# Designing a minibinder for the PLK-2 polo box domain

The target is the polo box domain of serine/threonine-protein kinase PLK-2 from Caenorhabditis elegans.

Target sequence: TLRVWFRTKSAIVLHLSNGTVQINFFNDHIKMVLCPLMQAVTFIDENKRMFTYKFSHLAENGCPEKFLHRIQYAKCMIQRLVE

Starting binder sequence: MSISEQIKKFLEKNGNSDLYKDYLELKKYLRKKGFSEKDIKKVEFRMINFILILLFNFILQGRKILSKEERREIIRRRIREKLKDIKKEYEKKQ

In silico complex, binder last:
């Protein structure tokens, strides 16, 4: 279930009770689902295609350039939840 | 799987056996000091989110290639620092 949410200029951030963080970007309709359980991120593009990457895979092999800004943004949003 | 179990799995896999023990001792310490289970749950959320931040840092470092053991050493150090920070924060609240 939903634990907390907030809205920024660029996105809605949803923090679920199971630890999952979902970020819905306004401008391009991309969604990011961060799953600590799977240690993975899922990107859902505007065409509803899903791309799931393990964090270890991204760390070892690099992140597709189109998702790098989203990862940086997600880190900033998670930092707000930690603090 | 609960957040507690997620933290356990991560700390045991990516840290040494003492790292998960240190985390449990922090929670035990806070309970002993009279903090509520709501406070303990907040610590758990802070910990799982901090784990995400550590993983993102490895992704965002890009061209810096770290061995598996180098990553585990960084994880152990950063988690221990975070546990100390959390402990200090709660001691100030008393």
């Amino acid at each position: 279930t939903l634990r907390v949410w907030f809205r920024t200029k660029s996105a809605i951030v949803l923090h679920l009770s199971n630890g999952t963080v979902q970020i819905n970007f306004f401008n391009d309709h991309i969604k990011m689902v961060l799953c600590p359980l799977m240690q993975a991120v899922t990107f859902i593009d505007e065409n509803k295609r899903m791309f799931t990457y393990k964090f270890s895979h991204l760390a070892e092999n690099g992140c597709p350039e189109k998702f790098l800004h989203r990862i940086q943004y997600a880190k900033c949003m998670i930092q707000r939840l930690v603090e | 799987m609960s957040i507690s179990e997620q933290i356990k799995k991560f700390l045991e896999k990516n840290g040494n056996s003492d790292l998960y023990k240190d985390y449990l001792e922090l929670k035990k310490y806070l309970r002993k000091k009279g903090f509520s289970e709501k406070d303990i749950k907040k610590v758990e959320f802070r910990m799982i989110n901090f784990i995400l931040i550590l993983l993102f840092n490895f992704i965002l470092q890009g061209r810096k290639i770290l061995s598996k053991e180098e990553r585990r050493e960084i994880i152990r150090r950063r988690i221990r620092e975070k546990l100390k920070d959390i402990k200090k924060e709660y001691e100030k609240k008393q």

All structures and outcomes described here are computed predictions, not laboratory measurements.

## Step 1: p.Ile3Asn and p.Lys82His

Binder Ile3, in helix 1, rests against target Asn18 and Gly19, while binder Lys82, in helix 4, only grazes target Val82. The variant carrying p.Ile3Asn and p.Lys82His is predicted to bind the target worse, so the starting sequence remains the working design.

The variant cannot be placed reliably on the target, leaving its contacts unknown. Loss of isoleucine's nonpolar packing is a plausible cause, but the two substitutions are not tested separately.

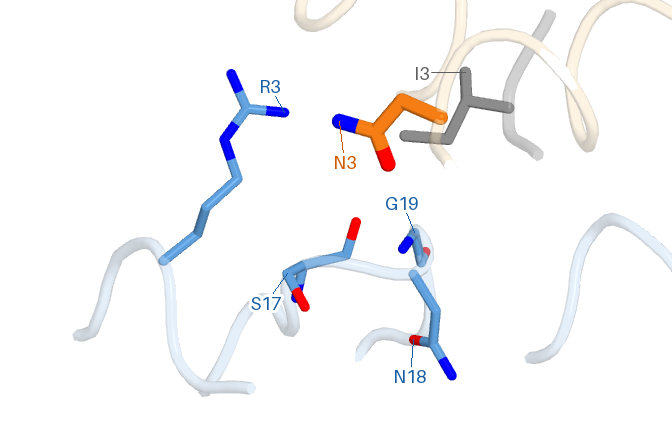
The p.Ile3Asn site, with the old side chain in gray, the new one in orange, and target Arg3, Ser17, Asn18 and Gly19 in blue. In every panel, a dashed line is a polar contact in that particular model; the description keeps to bonds found in a majority of the models.

## Step 2: p.Leu52Ile and p.Glu91Asp

Binder Leu52, in helix 3, touches target Pro36, Phe55 and Ile78; binder Glu91, in helix 4, has no consistent target partner. Per the model, p.Leu52Ile with p.Glu91Asp probably leaves recognition of the target intact. Neither is carried forward.

Of leucine's partners, Ile52 keeps only Pro36, and Asp91 remains unengaged. Binder Asn49 also loses target Val82, and binder Arg71 loses its salt bridge to target Glu60. Branching nearer the backbone may shorten isoleucine's reach, but the contacts do not explain why these losses are tolerated.

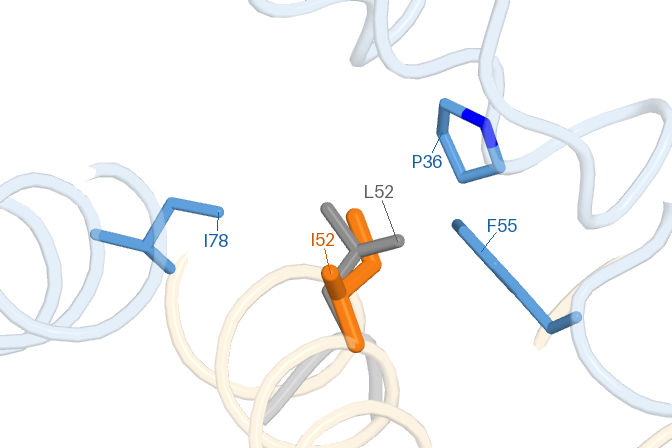
The p.Leu52Ile site with target Pro36, Phe55 and Ile78.

## Step 3: p.Asn49Leu

Binder Asn49, in helix 3, holds a polar amide against target Ile78 and Val82. With p.Asn49Leu in place, the binder is predicted to outperform the working design by a wide margin, and the substitution is kept.

Leu49 retains those partners and also reaches target His15 and Leu81. Burying an amide without hydrogen bonds is costly, so leucine probably suits this largely nonpolar patch better while filling more of it.

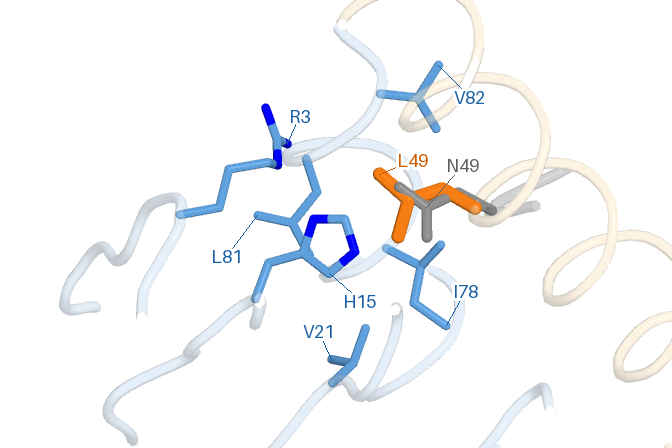
The p.Asn49Leu site with target His15, Ile78, Leu81 and Val82.

## Step 4: p.Ile53Val

One turn along helix 3, binder Ile53 lies against target Ile78 and Gln79. The p.Ile53Val variant is expected to associate about as readily as the working design, which keeps its isoleucine.

Val53 touches the same residues, suggesting that the extra carbon is dispensable. Elsewhere, binder Arg46 gains a hydrogen bond to the backbone of target Val82. Target Glu83 forms a salt bridge with binder Lys82 but also comes near the like charge of binder Glu89.

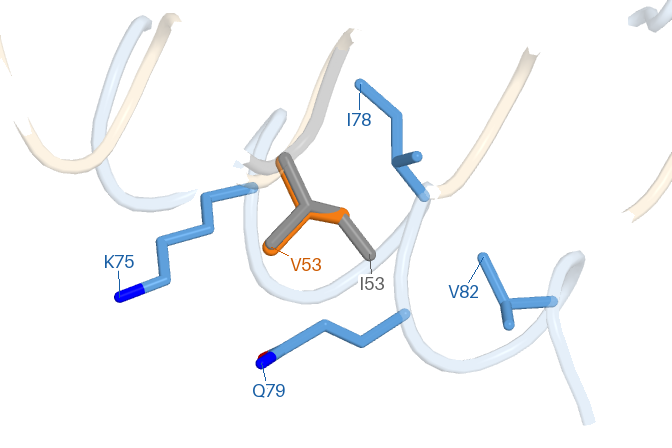
The p.Ile53Val site with target Lys75, Ile78, Gln79 and Val82.

## Step 5: p.Leu55Gln

Binder Leu55, in helix 3, contacts target Gln39 and Phe55. Where p.Leu55Gln is made, predicted affinity climbs, and this variant becomes the working design.

Gln55 preserves the packing and adds a hydrogen bond to target Gln39, which now also touches binder Phe10. The gain probably arises because glutamine can pair with the target's amide, as leucine cannot.

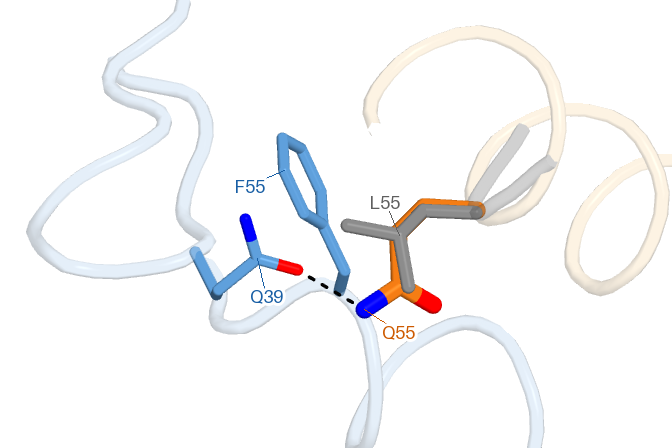
The p.Leu55Gln site with target Gln39 and Phe55.

## Step 6: p.Leu49Ser and p.Gln55Leu

Binder Leu49 sits among target His15, Ile78, Leu81 and Val82, and binder Gln55 hydrogen-bonds to target Gln39. The variant combining p.Leu49Ser and p.Gln55Leu is predicted to bind far worse and is discarded.

No dependable bound arrangement emerges. Restoring Leu55 undoes the previous step, and the small, polar serine probably leaves the nonpolar patch poorly covered. How the loss divides between them is unknown.

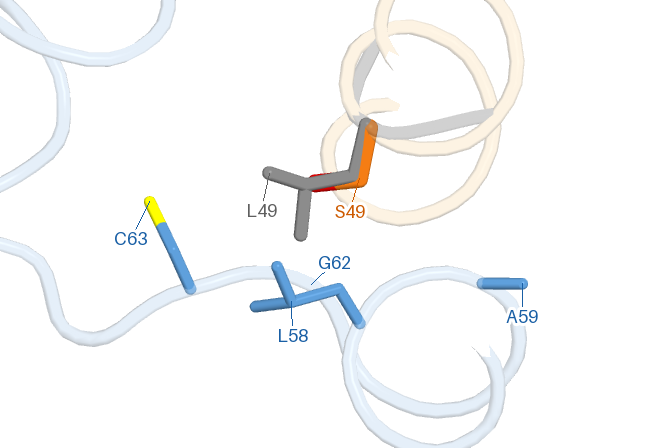
The p.Leu49Ser site, with the old binder superposed on the new pose, and target Leu58, Ala59, Gly62 and Cys63.

## Step 7: p.Asn57Asp and p.Leu60Thr

In helix 3, binder Asn57 hydrogen-bonds to target Lys75, and binder Leu60 leans on target Ile71 and Gln72. Per the model, p.Asn57Asp with p.Leu60Thr probably leaves recognition unchanged, and the working design stands.

Asp57 forms a salt bridge with target Lys75, while Thr60 trades leucine's partners for target Leu68. Binder Arg63 gains contact with target Gly62 and a hydrogen bond to the backbone of target Cys63, but binder Arg71 loses its salt bridge. These gains and losses may cancel.

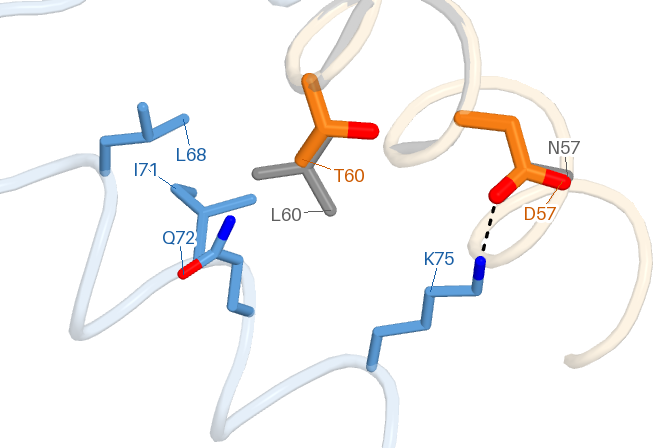
The p.Leu60Thr and p.Asn57Asp sites with target Leu68, Ile71, Gln72 and Lys75.

## Step 8: p.Leu60Gln

Binder Leu60, beside target Ile71 and Gln72, now changes alone. With p.Leu60Gln in place, the binder is predicted to underperform the working design, so leucine stays.

The binder docks differently, with Gln60 touching target Gly19 and Pro36 and hydrogen-bonding to that glycine's backbone. Perhaps glutamine gives up leucine's packing without compensation at the original site, although the changed orientation makes this uncertain.

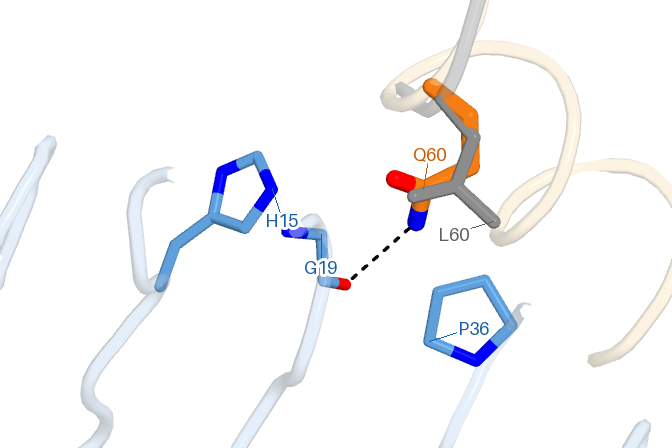
The p.Leu60Gln site, with the old binder superposed on the new pose, and target His15, Gly19 and Pro36.

## Step 9: p.Ile53Val

The substitution p.Ile53Val recurs, now in a binder carrying Gln55, where Ile53 still meets target Ile78 and Gln79. The variant is expected to associate about as readily as the working design and is not adopted.

Valine again keeps those contacts, suggesting that either branched side chain suffices. Binder Arg46 again bonds to the backbone of target Val82, and binder Ile65 reaches target Glu60.

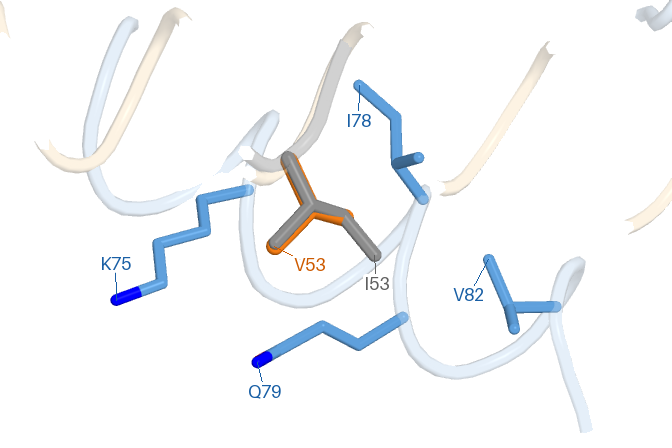
The p.Ile53Val site with target Lys75, Ile78, Gln79 and Val82.

## Step 10: p.Phe45Asn

Binder Phe45, in helix 3, lies across target Arg3, His15 and Ser17. Where p.Phe45Asn is made, computed affinity is roughly preserved, and the working design is unchanged.

Asn45 keeps target Arg3 and His15 but loses Ser17. Binder Leu52 gains target Val21, and the backbones of binder Arg63 and target Ala59 form a hydrogen bond. The polar surface facing position 45 apparently needs no aromatic ring.

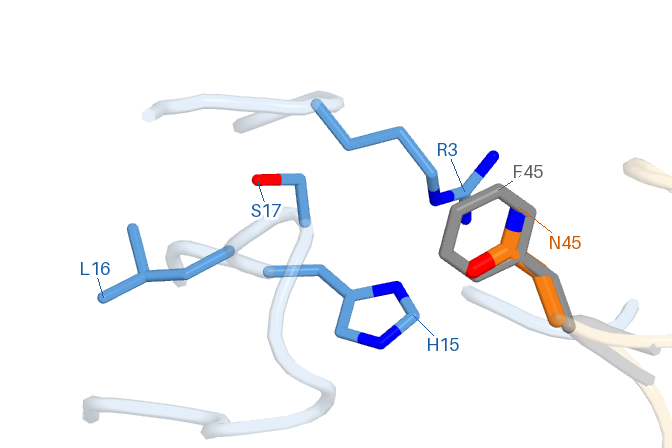
The p.Phe45Asn site with target Arg3, His15, Leu16 and Ser17.

## Step 11: p.Phe58Met

Binder Phe58, in helix 3, only brushes target Ala59. The p.Phe58Met variant is predicted to bind about equally well and is not retained.

Met58 makes the same glancing contact, so this position probably contributes little to the interface. Elsewhere, binder Lys13 approaches the like charge of target Lys54.

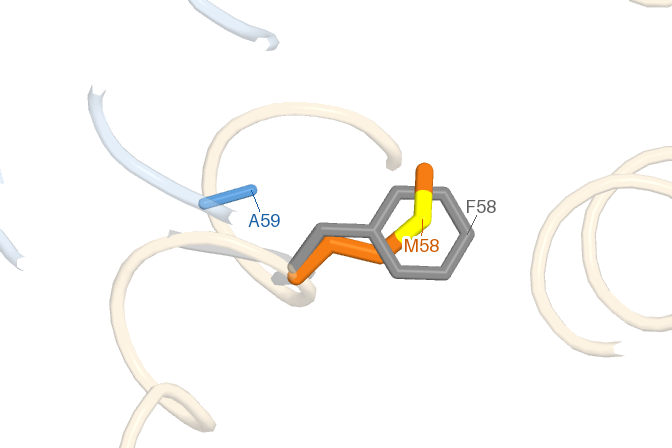
The p.Phe58Met site with target Ala59.

## Step 12: p.Phe50Leu and p.Phe56Leu

In helix 3, binder Phe50 has no lasting target contact, whereas binder Phe56 nestles among target Leu34, Phe55, Ile71, Ala74, Lys75 and Ile78. Per the model, p.Phe50Leu with p.Phe56Leu probably enhances recognition of the target. Both enter the working design.

Leu50 remains unengaged, and Leu56 gives up target Phe55 and Ile78 while keeping the rest. Binder Ile48 gains target Gly19, and binder Leu52 gains target Val21 and Leu34. A smaller residue at 56 may let the helix settle more closely, but position 50 could also act through the binder's own fold, so neither earns sole credit.

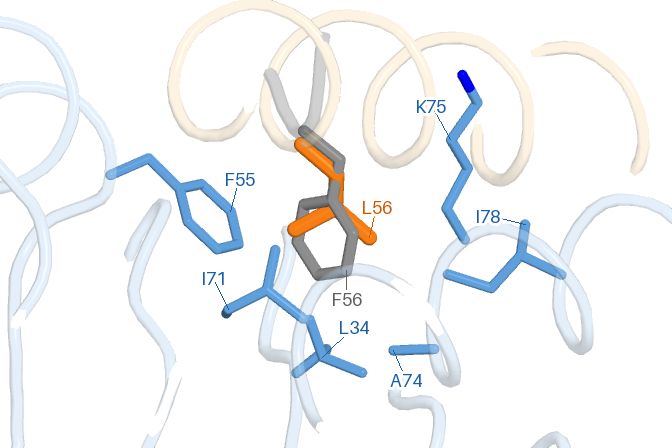
The p.Phe56Leu site with target Leu34, Phe55, Ile71, Ala74, Lys75 and Ile78.

## Step 13: p.Phe45Thr

Binder Phe45 still covers target Arg3, His15 and Ser17. With p.Phe45Thr in place, the binder is predicted to roughly match the working design, and phenylalanine stays.

Thr45 touches only target Arg3, while binder Ile3 picks up target Ser17 and Gly19. As with asparagine, the result suggests that bulk at position 45 is optional.

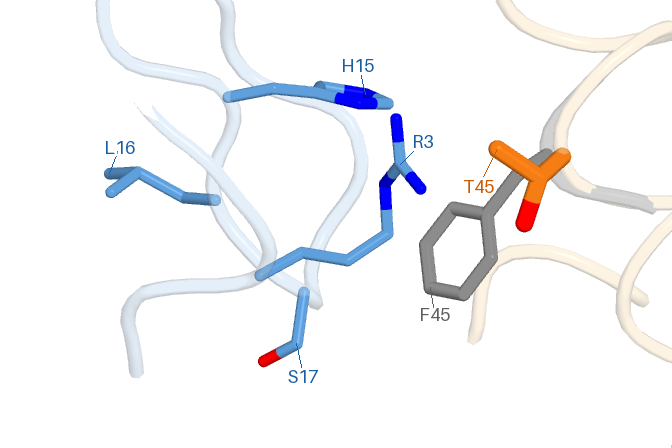
The p.Phe45Thr site with target Arg3, His15, Leu16 and Ser17.

## Step 14: p.Gln6Glu

Binder Gln6, in helix 1, hydrogen-bonds to the backbone of target Asn18 and Leu37 and rests against the latter. The p.Gln6Glu variant is expected to associate about as readily as the working design and is set aside.

Glu6 keeps the packing but loses the hydrogen bonds, plausibly because a carboxylate cannot act as a donor. Those bonds may be worth little if water can replace them.

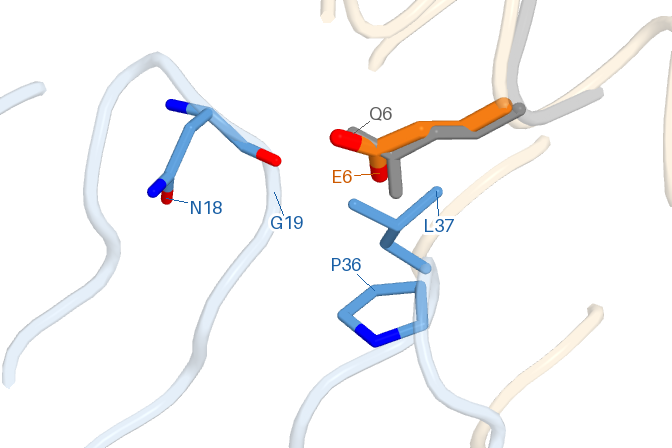
The p.Gln6Glu site with target Asn18, Gly19, Pro36 and Leu37.

## Step 15: p.Leu60Glu

Binder Leu60 now touches target Ile71, Gln72 and Lys75. Where p.Leu60Glu is made, modelled affinity holds about steady, and the working design keeps leucine.

The new glutamate loses target Ile71, retains Gln72 and forms a salt bridge with Lys75, against which binder Asn57 no longer packs. Charge pairing may repay the lost nonpolar contact. This would fit the earlier variants: neutral glutamine offers no salt bridge, whereas threonine is accompanied by one from binder Asp57.

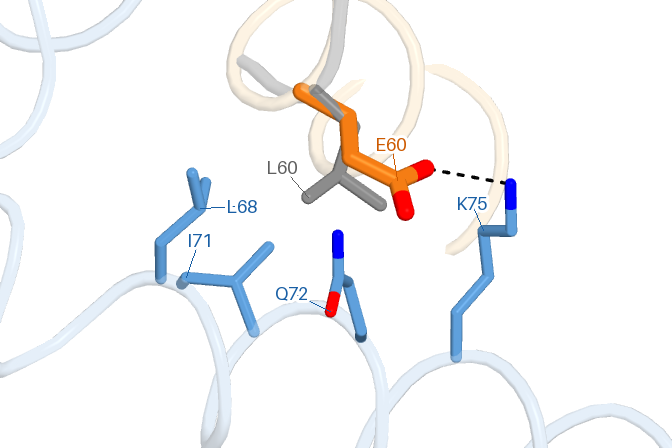
The p.Leu60Glu site with target Leu68, Ile71, Gln72 and Lys75.

## Step 16: p.Ile59Arg

Binder Ile59, in helix 3, is surrounded by target Phe55, Leu58, Ala59, Cys63 and Ile71. The p.Ile59Arg variant is predicted to bind far worse and is rejected.

The model finds no trustworthy placement for this binder. A long, charged side chain probably cannot fit this hydrophobic pocket or find a partner for its charge there.

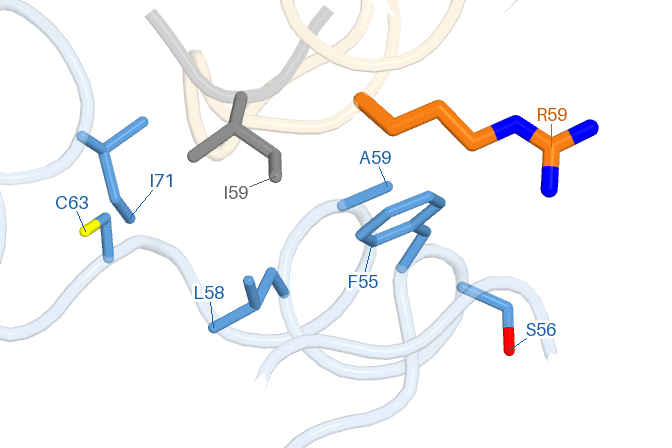
The p.Ile59Arg site with target Phe55, Leu58, Ala59, Cys63 and Ile71.

## What the target wants from a binder

The best design is that of step 12, carrying p.Asn49Leu, p.Phe50Leu, p.Leu55Gln and p.Phe56Leu. Its interface is modelled with confidence, and it is predicted to bind far better than the starting binder.

Final binder sequence: MSISEQIKKFLEKNGNSDLYKDYLELKKYLRKKGFSEKDIKKVEFRMILLILILQLNFILQGRKILSKEERREIIRRRIREKLKDIKKEYEKKQ

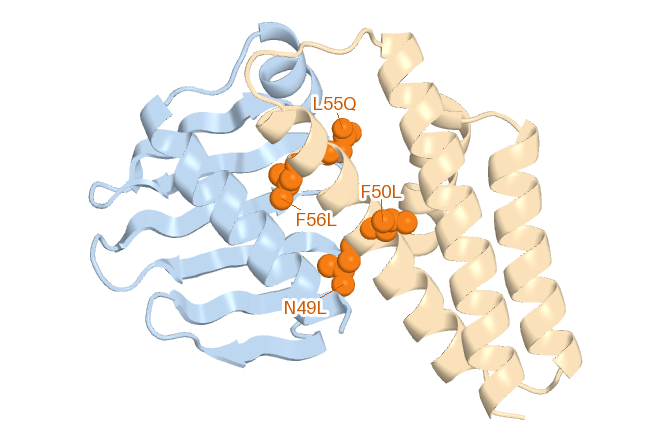
The whole final complex, with the target in pale blue, the binder in pale orange and side chains that differ from the start as orange spheres.

The predictions favor a hydrophobic face on binder helix 3, built from Leu49, Leu52, Ile53, Leu56 and Ile59. The clearest preferences are for leucine at 49, against target Ile78, Leu81 and Val82, and for a nonpolar residue at 59. Leucine at 56 is favored together with leucine at 50. Polar side chains fit where they find a partner, as binder Gln55 does with target Gln39, and binder position 60 favors leucine unless a salt bridge to target Lys75 appears to compensate.

Binder positions 6, 45, 52, 53 and 58 tolerate the substitutions tried without predicted gain. The predictions argue against arginine at 59, glutamine at 60 and small polar residues at 49, and, less certainly because it is never changed alone, against a polar residue at 3.